# Side-chain swaps in a minibinder against acyl dehydratase

The target was acyl dehydratase from Eubacteriales.

Target sequence: MGIRDYEFRGRTYDQWELGEEYITGARTITEADIVNFAGLSGDWSATHTNDVYGKGTIYGSRIAYGNVTFIVSTGLLTQTLMFEGTTVALLDMQISYQEPVRFEDTIYCKFIPVEKRPTKTPGRGLVTFHVFVYNQNDEQVAEERLVFLISSEKGHM

Starting binder sequence: SRAVALTAEEKAEVERIARRMGSQLTEEQLENLRLERGETSSGETIYALRDENGKVVMVVLPSDPEDAAYLERVVAR

In silico complex, binder last:
């Protein structure tokens, strides 16, 4: 058994069935995630980083960045391994937010492939996913539309 | 549930609903389009658009209540 024996788990373009619903694992969003994102992005806005300021906002506390909710949601999708080795590119993304995500909230996703469209290049196509992001109380915190360019063939090393 | 054939007026409205979702149906897809009520594994109502061969070409999850009510009226007839 060697490095080339690993079999990628991702679904090919043809394997995605429109209308099938999938669920991800869950992940807790912590202060460490917020500080790491502040460092990565350079966005130290007080809403996310200053607890004295946050207590005076409409939220009553610091809240997570909307962008952290988004990037964690994509991580949850990839952790299903359903995209492993078959995702060529993420081409388009839309997100809207319905509820704030607070420190120590746990999020998970449900996602549904809603459209498949061939491309001019053989061997790959576009799959559009509708993604719903929920917290630990099963309240929807965000809704996404993602367009992936997906290979018709399994990945390999 | 059964897939219902769409009138010309219904095809136009379904196309407008798809555009609000960021999707666009081709003229070929519209030609023999049928609409069917479906359900996710968690029990949420969805609407499948099928071609003349029964293949699902698009799934509609309308966030606008008027769009959802319209699609439901079409599939219920």
């Amino acid at each position: 058994m060697g490095i080339r024996d690993y079999e990628f788990r991702g679904r090919t373009y043809d394997q995605w069935e429109l209308g099938e619903e999938y669920i991800t694992g869950a992940r807790t969003i912590t202060e460490a995630d917020i500080v790491n994102f502040a460092g990565l992005s350079g966005d130290w806005s007080a809403t996310h980083t200053n607890d004295v300021y946050g207590k005076g906002t409409i939220y009553g506390s610091r809240i997570a960045y909307g962008n952290v909710t988004f990037i964690v949601s994509t991580g949850l999708l990839t952790q299903t391994l359903m995209f492993e080795g078959t995702t060529v590119a993420l081409l388009d993304m839309q997100i809207s937010y319905q509820e704030p995500v607070r420190f120590e909230d746990t999020i998970y996703c449900k996602f549904i492939p809603v459209e498949k469209r061939p491309t001019k290049t053989p061997g790959r196509g576009l799959v559009t996913f509708h993604v719903f992001v929920y917290n630990q109380n099963d309240e929807q915190v965000a809704e996404e539309r993602l367009v992936f360019l997906i290979s018709s063939e399994k990945g390999h090393m | 549930s059964r897939a219902v054939a769409l009138t010309a007026e219904e095809k136009a409205e379904v196309e407008r609903i798809a555009r609000r979702m960021g999707s666009q149906l081709t003229e070929e897809q519209l030609e023999n389009l049928r609409l069917e009520r479906g359900e996710t594994s968690s029990g949420e109502t969805i609407y499948a658009l099928r071609d003349e061969n029964g293949k699902v070409v698009m799934v509609v999850l309308p966030s606008d209540p008027e769009d959802a009510a319209y699609l439901e009226r079409v599939v219920a007839r």

All structures and changes in binding described here were predicted by computation, and none was measured.

## The loop after helix 1 and the third strand

The binder swap p.Ser23Leu left predicted binding about level with the starting design. In the loop after helix 1, serine had hydrogen-bonded to target Glu115 and Arg145, whereas leucine lay against target Val114 and Thr128. Nonpolar contact may have made up for the lost bonds. The starting design remained the current lead.

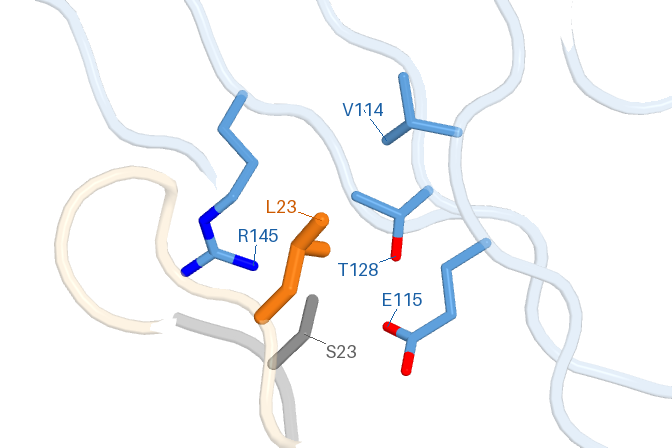
p.Ser23Leu with target Val114, Glu115, Thr128 and Arg145, showing the old side chain in gray, the new one in orange and target residues in blue. Here and below, any dashes link polar atoms that lie close in one sampled model; the discussion ignores those that don't recur across predictions.

The p.Met58Ile mutant was also predicted to be neutral and was not kept. On binder strand 3, isoleucine rested against target Glu115 as methionine had, suggesting that either hydrophobic shape could supply this contact.

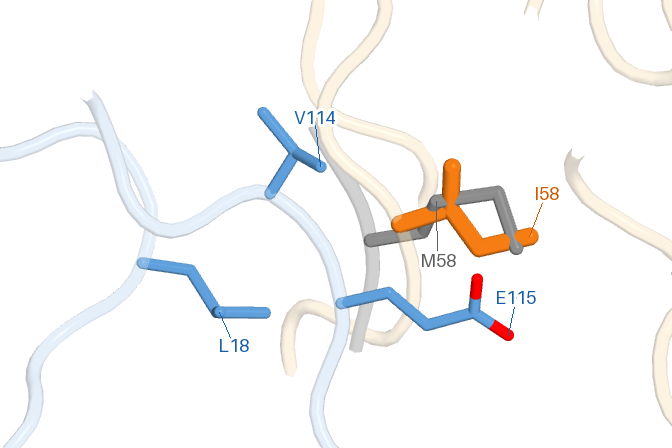
p.Met58Ile with target Leu18, Val114 and Glu115.

Combining p.Ser23Thr + p.Val56Leu produced a predicted loss. The mutant could not be placed reliably on the target, so its contacts were unknown. Threonine added a branch beside the hydroxyl that had bonded to target Glu115 and Arg145, and leucine lengthened a loop residue touching target Leu18. Either might have disturbed the fit.

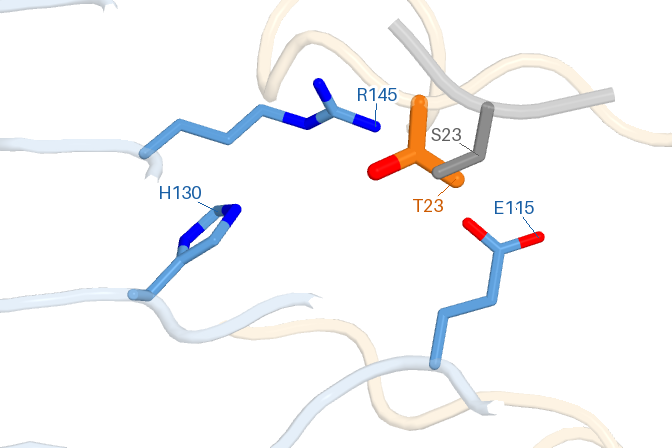
p.Ser23Thr with target Glu115, His130 and Arg145.

## Helix 1 and the hairpin facing target Glu21

With p.Met21Gln + p.Ser41Ala came a predicted gain, and this mutant became the current lead. At the end of binder helix 1, Gln21 retained the backbone hydrogen bond to target Arg145 and added contact with target His130, a plausible neighbor for a polar amide. Ala41, in the loop between strands 1 and 2, gave up serine's hydrogen bond to target Glu21 and only grazed it.

Elsewhere, binder Gln24 formed a hydrogen bond to target Arg117, and binder Leu25 and Leu61 reached target Glu115 and Phe132, respectively. Binder Ser23 lost its bond to target Arg145. The contributions of the two swaps could not be separated.

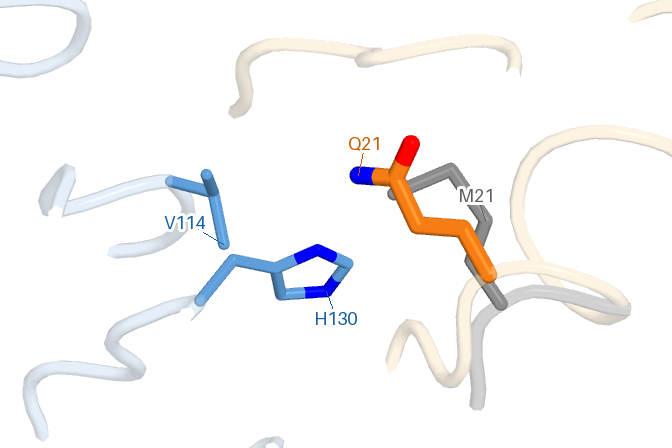
p.Met21Gln with target Val114 and His130.

The single swap p.Thr40Gln caused a large predicted loss. Threonine on binder strand 1 had sat against target Glu21, and no dependable bound structure emerged with glutamine. A short, branched residue suits a strand, and the longer, flexible amide may have fitted this spot poorly.

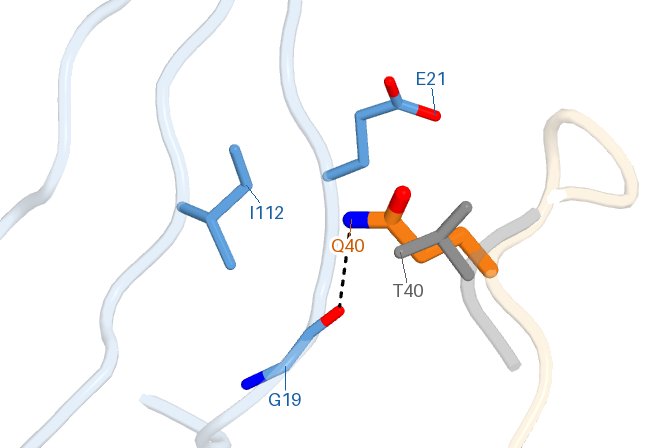
p.Thr40Gln with target Gly19, Glu21 and Ile112.

For p.Thr40Val + p.Ile46Asn, the predicted loss was again large and the binding geometry uncertain. Valine preserved threonine's shape but removed the hydroxyl beside target Glu21. Asparagine replaced a strand 2 isoleucine that had covered target Gly19, and it is both more polar and less suited to strands. Either change could have been responsible.

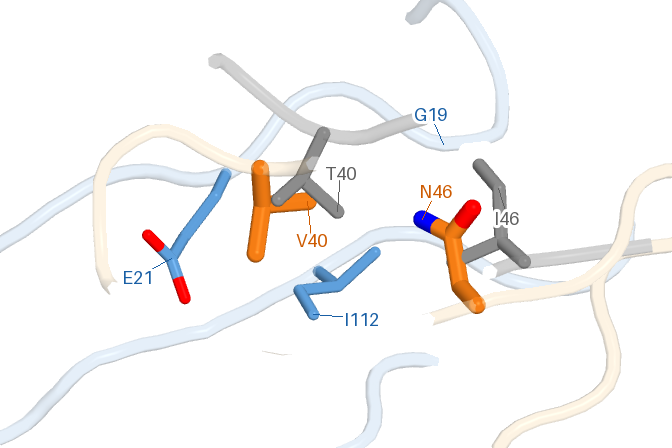
p.Thr40Val + p.Ile46Asn with target Gly19, Glu21 and Ile112.

## The stretch from helix 1 to helix 2

A predicted loss followed p.Gln21His + p.Gln29Leu. Binder Gln21 had contacted target His130 and Arg145, while Gln29 in helix 2 had only brushed target Pro118. A rigid ring at the first site or a hydrophobic group at the second might have been unfavorable, but the modelled complex was too uncertain to tell.

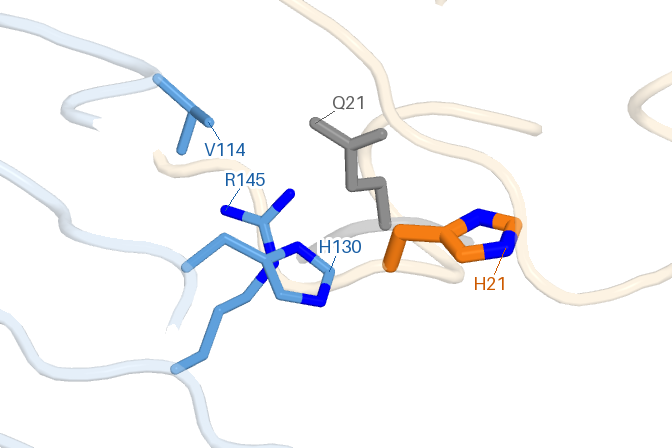
p.Gln21His with target Val114, His130 and Arg145.

The pair p.Ser23Phe + p.Gln24Glu gave a large predicted loss, with no trustworthy placement of the binder. Ser23 had hydrogen-bonded to target Glu115. Gln24 had bonded to the same residue through the backbone, and had also lain against and bonded to target Arg117. The bulky ring may have crowded the loop, although the added charge was not ruled out by this mutant.

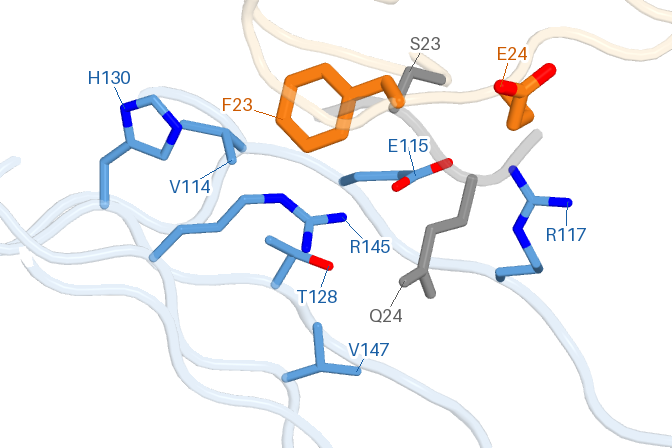
p.Ser23Phe + p.Gln24Glu with target Val114, Glu115, Arg117, His130 and Arg145.

Predicted binding was essentially unchanged by p.Gln24Glu + p.Gln29Asp, and the current lead stood. Binder Asp29 formed a salt bridge with target Arg117, and Ser23 regained its bond to target Arg145. However, Glu24 had only a backbone hydrogen bond to Arg117 in place of glutamine's wider contacts, and binder Leu25 and Val59 drew away from target Glu115 and Gly19. These effects may have cancelled. The tolerance of Glu24 here made phenylalanine the likelier cause of the preceding loss.

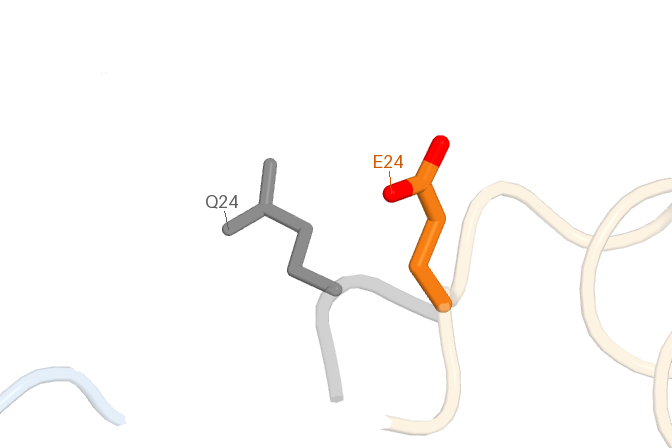
p.Gln24Glu, with the old binder laid onto the new pose and no target residue near enough to draw.

## Strands 2 and 3 and the neighboring loops

Introducing p.Ser63Lys yielded a predicted gain, and the swap entered the current lead. Serine, in the loop after binder strand 3, had made no lasting contact with the target. Lysine extended to target Glu143, lying against it and forming a salt bridge. Its length and positive charge probably let it use an acidic site that serine could not reach.

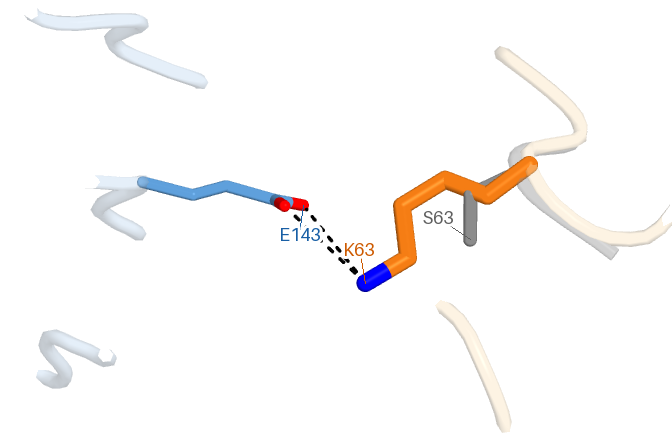
p.Ser63Lys with target Glu143.

The p.Ile46Gln + p.Val57Asp mutant showed a large predicted loss and could not be positioned with confidence. Binder Ile46 had touched target Gly19, and Val57 had shared a backbone hydrogen bond with target Lys116. Both swaps removed branched, hydrophobic strand residues. Aspartate in particular is a poor strand former and may have weakened the pairing with the target.

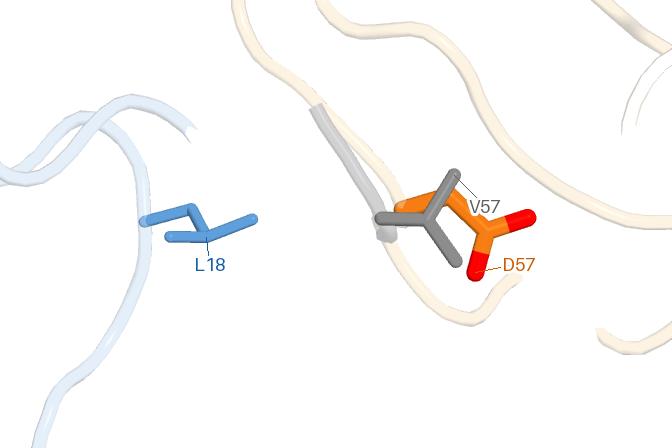
p.Val57Asp with target Leu18.

Together, p.Ser23Glu + p.Leu61Asn led to a large predicted loss, leaving no reliable complex to inspect. Glutamate put a negative charge where serine had bonded to the acidic target Glu115. Asparagine replaced a loop leucine that had covered target Ile112, Val114, His130 and Phe132. Charge repulsion and lost hydrophobic burial were both plausible causes.

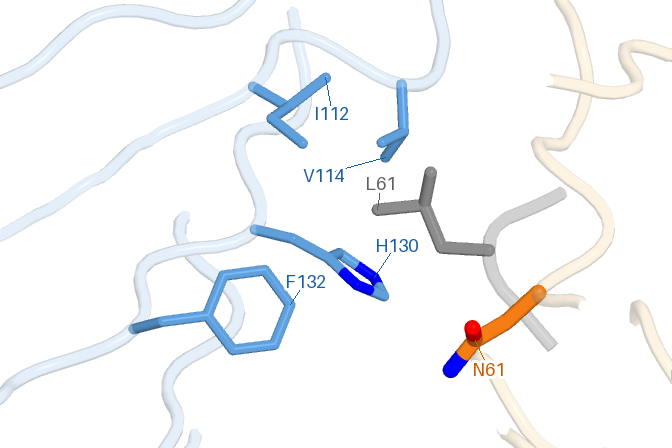
p.Leu61Asn, laid onto the earlier design's pose, with target Ile112, Val114, His130 and Phe132.

On its own, p.Ser23Asn brought a large predicted loss. Serine's hydrogen bond to target Glu115 gave way to an unresolved binding geometry. Asparagine can also donate hydrogen bonds, so polarity was evidently insufficient. Size alone was no explanation either, since leucine had been tolerated in the starting design. The site seemed sensitive to the exact shape and chemistry of the side chain.

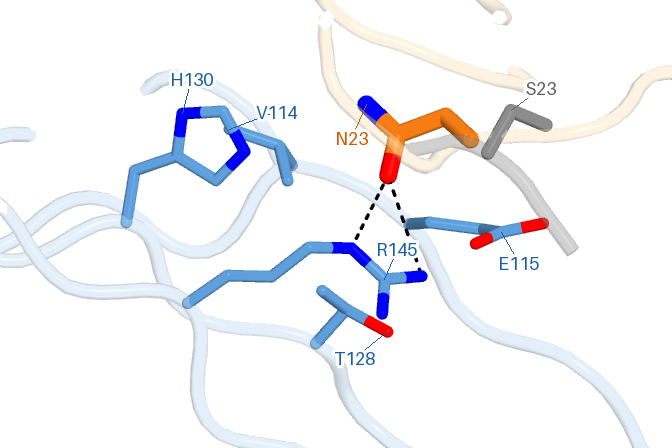
p.Ser23Asn with target Val114, Glu115, Thr128, His130 and Arg145.

## Helix 2 and the binder sheet

The swaps p.Gln29Glu + p.Glu44Met delivered a large predicted gain and were both carried into the current lead. Binder Gln29 had lacked a stable contact, whereas Glu29 formed a salt bridge with target Arg117. On strand 2, binder Glu44 had sat near the like-charged target Glu21. Methionine removed that charge and settled against target Ile112 and Phe132.

Binder Ser23 and Thr40 also gained hydrogen bonds to target Arg145 and Glu21, respectively, while binder Gln24 traded its earlier contacts for a backbone bond to target Arg117. Charge pairing, relief of repulsion and hydrophobic burial could all have contributed, and neither swap was tested alone.

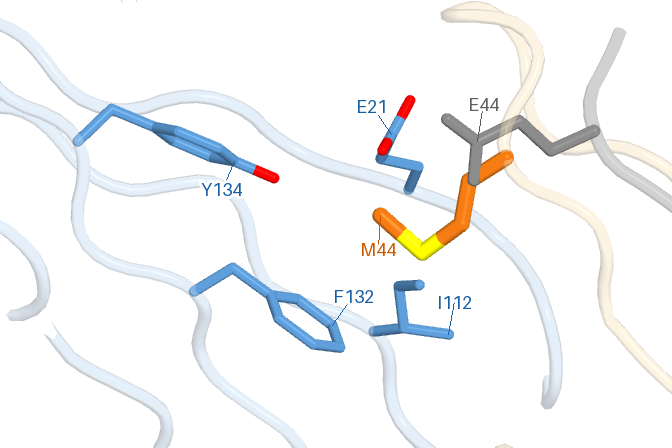
p.Glu44Met with target Glu21, Ile112, Phe132 and Tyr134.

Shortening two side chains with p.Glu29Asp + p.Ile46Val resulted in a large predicted loss. Asp29 did not hold the salt bridge to target Arg117, and Val46 lost isoleucine's faint contact with target Gly19. Binder Gln21, Ser23 and Gln24 also lost contacts with target His130, Arg145 and Arg117, respectively. Aspartate had reached Arg117 in an earlier mutant, so its shorter length was at most a partial explanation, and valine may have altered the binder's own packing.

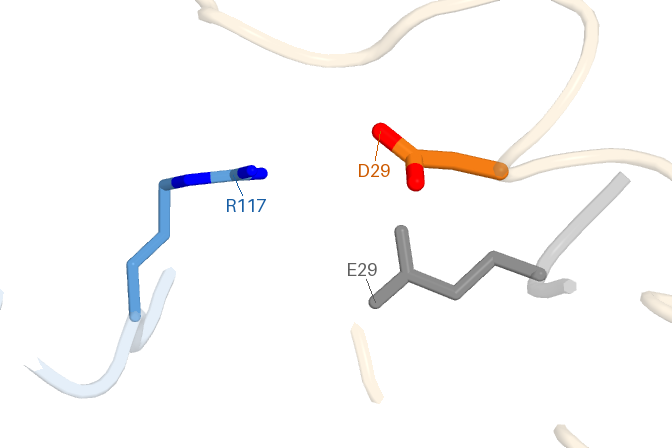
p.Glu29Asp with target Arg117.

For p.Leu35Val, the outcome was a large predicted loss. Neither residue at this strand 1 position made steady contact with the target, so direct interactions did not explain it. Binder Gln21, Ser23 and Gln24 lost the same contacts as in the preceding mutant, although others appeared at target Gly19, Val114 and Glu115. Leucine may have supported the fold that positions this loop.

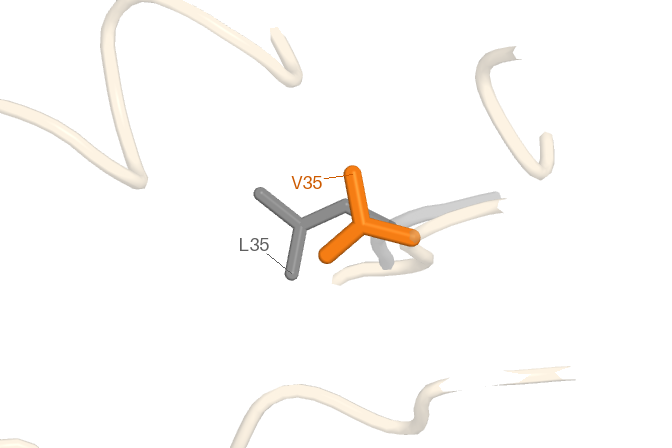
p.Leu35Val, with no target residue near enough to draw.

No appreciable predicted change accompanied p.Ala41Lys + p.Ala48Leu, and neither swap was retained. Despite its opposite charge, Lys41 merely skimmed target Glu21, as alanine had. Position 48 on binder strand 2 stayed out of contact. Binder Gln24 gained contact with target Arg117, while Gln21 lost target His130 and Ser23 lost target Arg145.

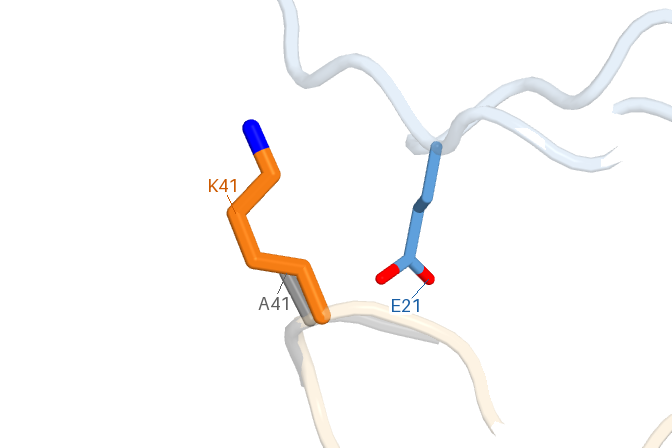
p.Ala41Lys with target Glu21.

## The approach to helix 2 and the loop after strand 3

The p.Gln24Glu + p.Glu27Pro mutant roughly matched the current lead in predicted binding and did not replace it. Glu24 preserved the backbone hydrogen bond to target Arg117, which needs no particular side chain. Binder position 27 had no steady contact before or after, and its place near the start of helix 2 probably accommodated proline.

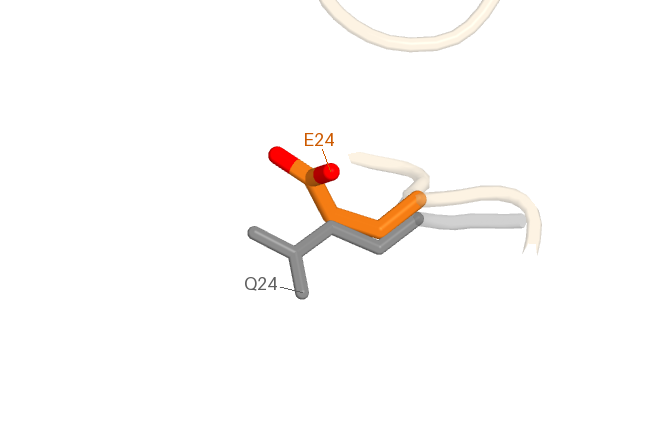
p.Gln24Glu, with no target residue near enough to draw.

With p.Glu29Gln + p.Leu61Glu, the predicted loss was large. Neutral Gln29 gave up the salt bridge to target Arg117. Binder Glu61 still touched target His130 and added a hydrogen bond to it, but lost leucine's contact with target Phe132. The new bond apparently could not offset the missing ion pair, the charge placed on a largely hydrophobic patch, or both.

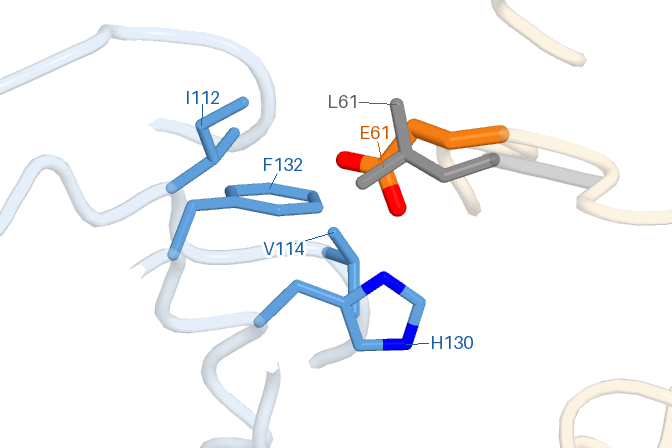
p.Leu61Glu with target Ile112, Val114, His130 and Phe132.

## What the predictions favor at this target

The best design carried p.Met21Gln + p.Gln29Glu + p.Ser41Ala + p.Glu44Met + p.Ser63Lys. It showed a large predicted gain over the start, with a confidently modelled interface.

Final binder sequence: SRAVALTAEEKAEVERIARRQGSQLTEEELENLRLERGETASGMTIYALRDENGKVVMVVLPKDPEDAAYLERVVAR

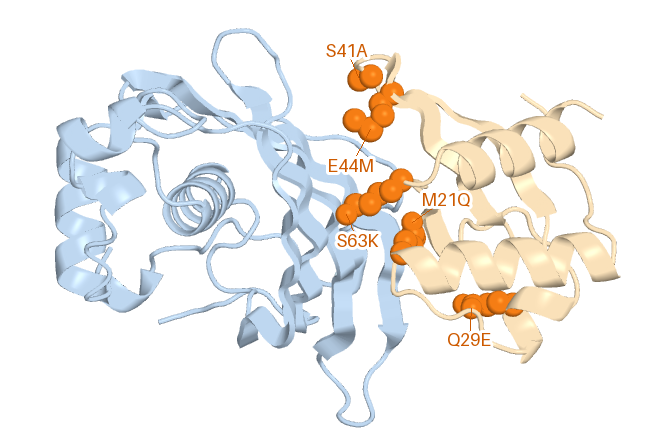
The whole final complex, with the target in pale blue, the binder in pale orange and side chains that differ from the start as orange spheres.

The predictions favor a binder strand paired with the target's backbone, here through Val59 and target Val114, with hydrophobic side chains around it. Binder Val56 and Val59 covered target Leu18, Met58 met target Glu115, Met44 covered target Ile112 and Phe132, and Leu61 lay over target His130 and Phe132.

Around this center, they favor long, complementary charges: binder Glu29 for target Arg117 and Lys63 for target Glu143, although the lysine showed close contact without a salt bridge in the final model. They also favor small hydroxyl residues, with binder Thr40 and Ser42 bonding to target Glu21, Ser42 to target Lys110, and Ser23 to target Glu115 and Arg145. Binder Gln21 suited target His130, while backbone bonds from positions 21, 22 and 24 engaged target Arg145 and Arg117.

The predictions argue against an acidic residue at binder position 44, glutamine at 40, asparagine at 23 and valine at 35, even though that last position lay outside the interface. Less certainly, because the swaps came in pairs, they disfavor threonine, phenylalanine or glutamate at 23 and polar replacements for Ile46, Val57 and Leu61.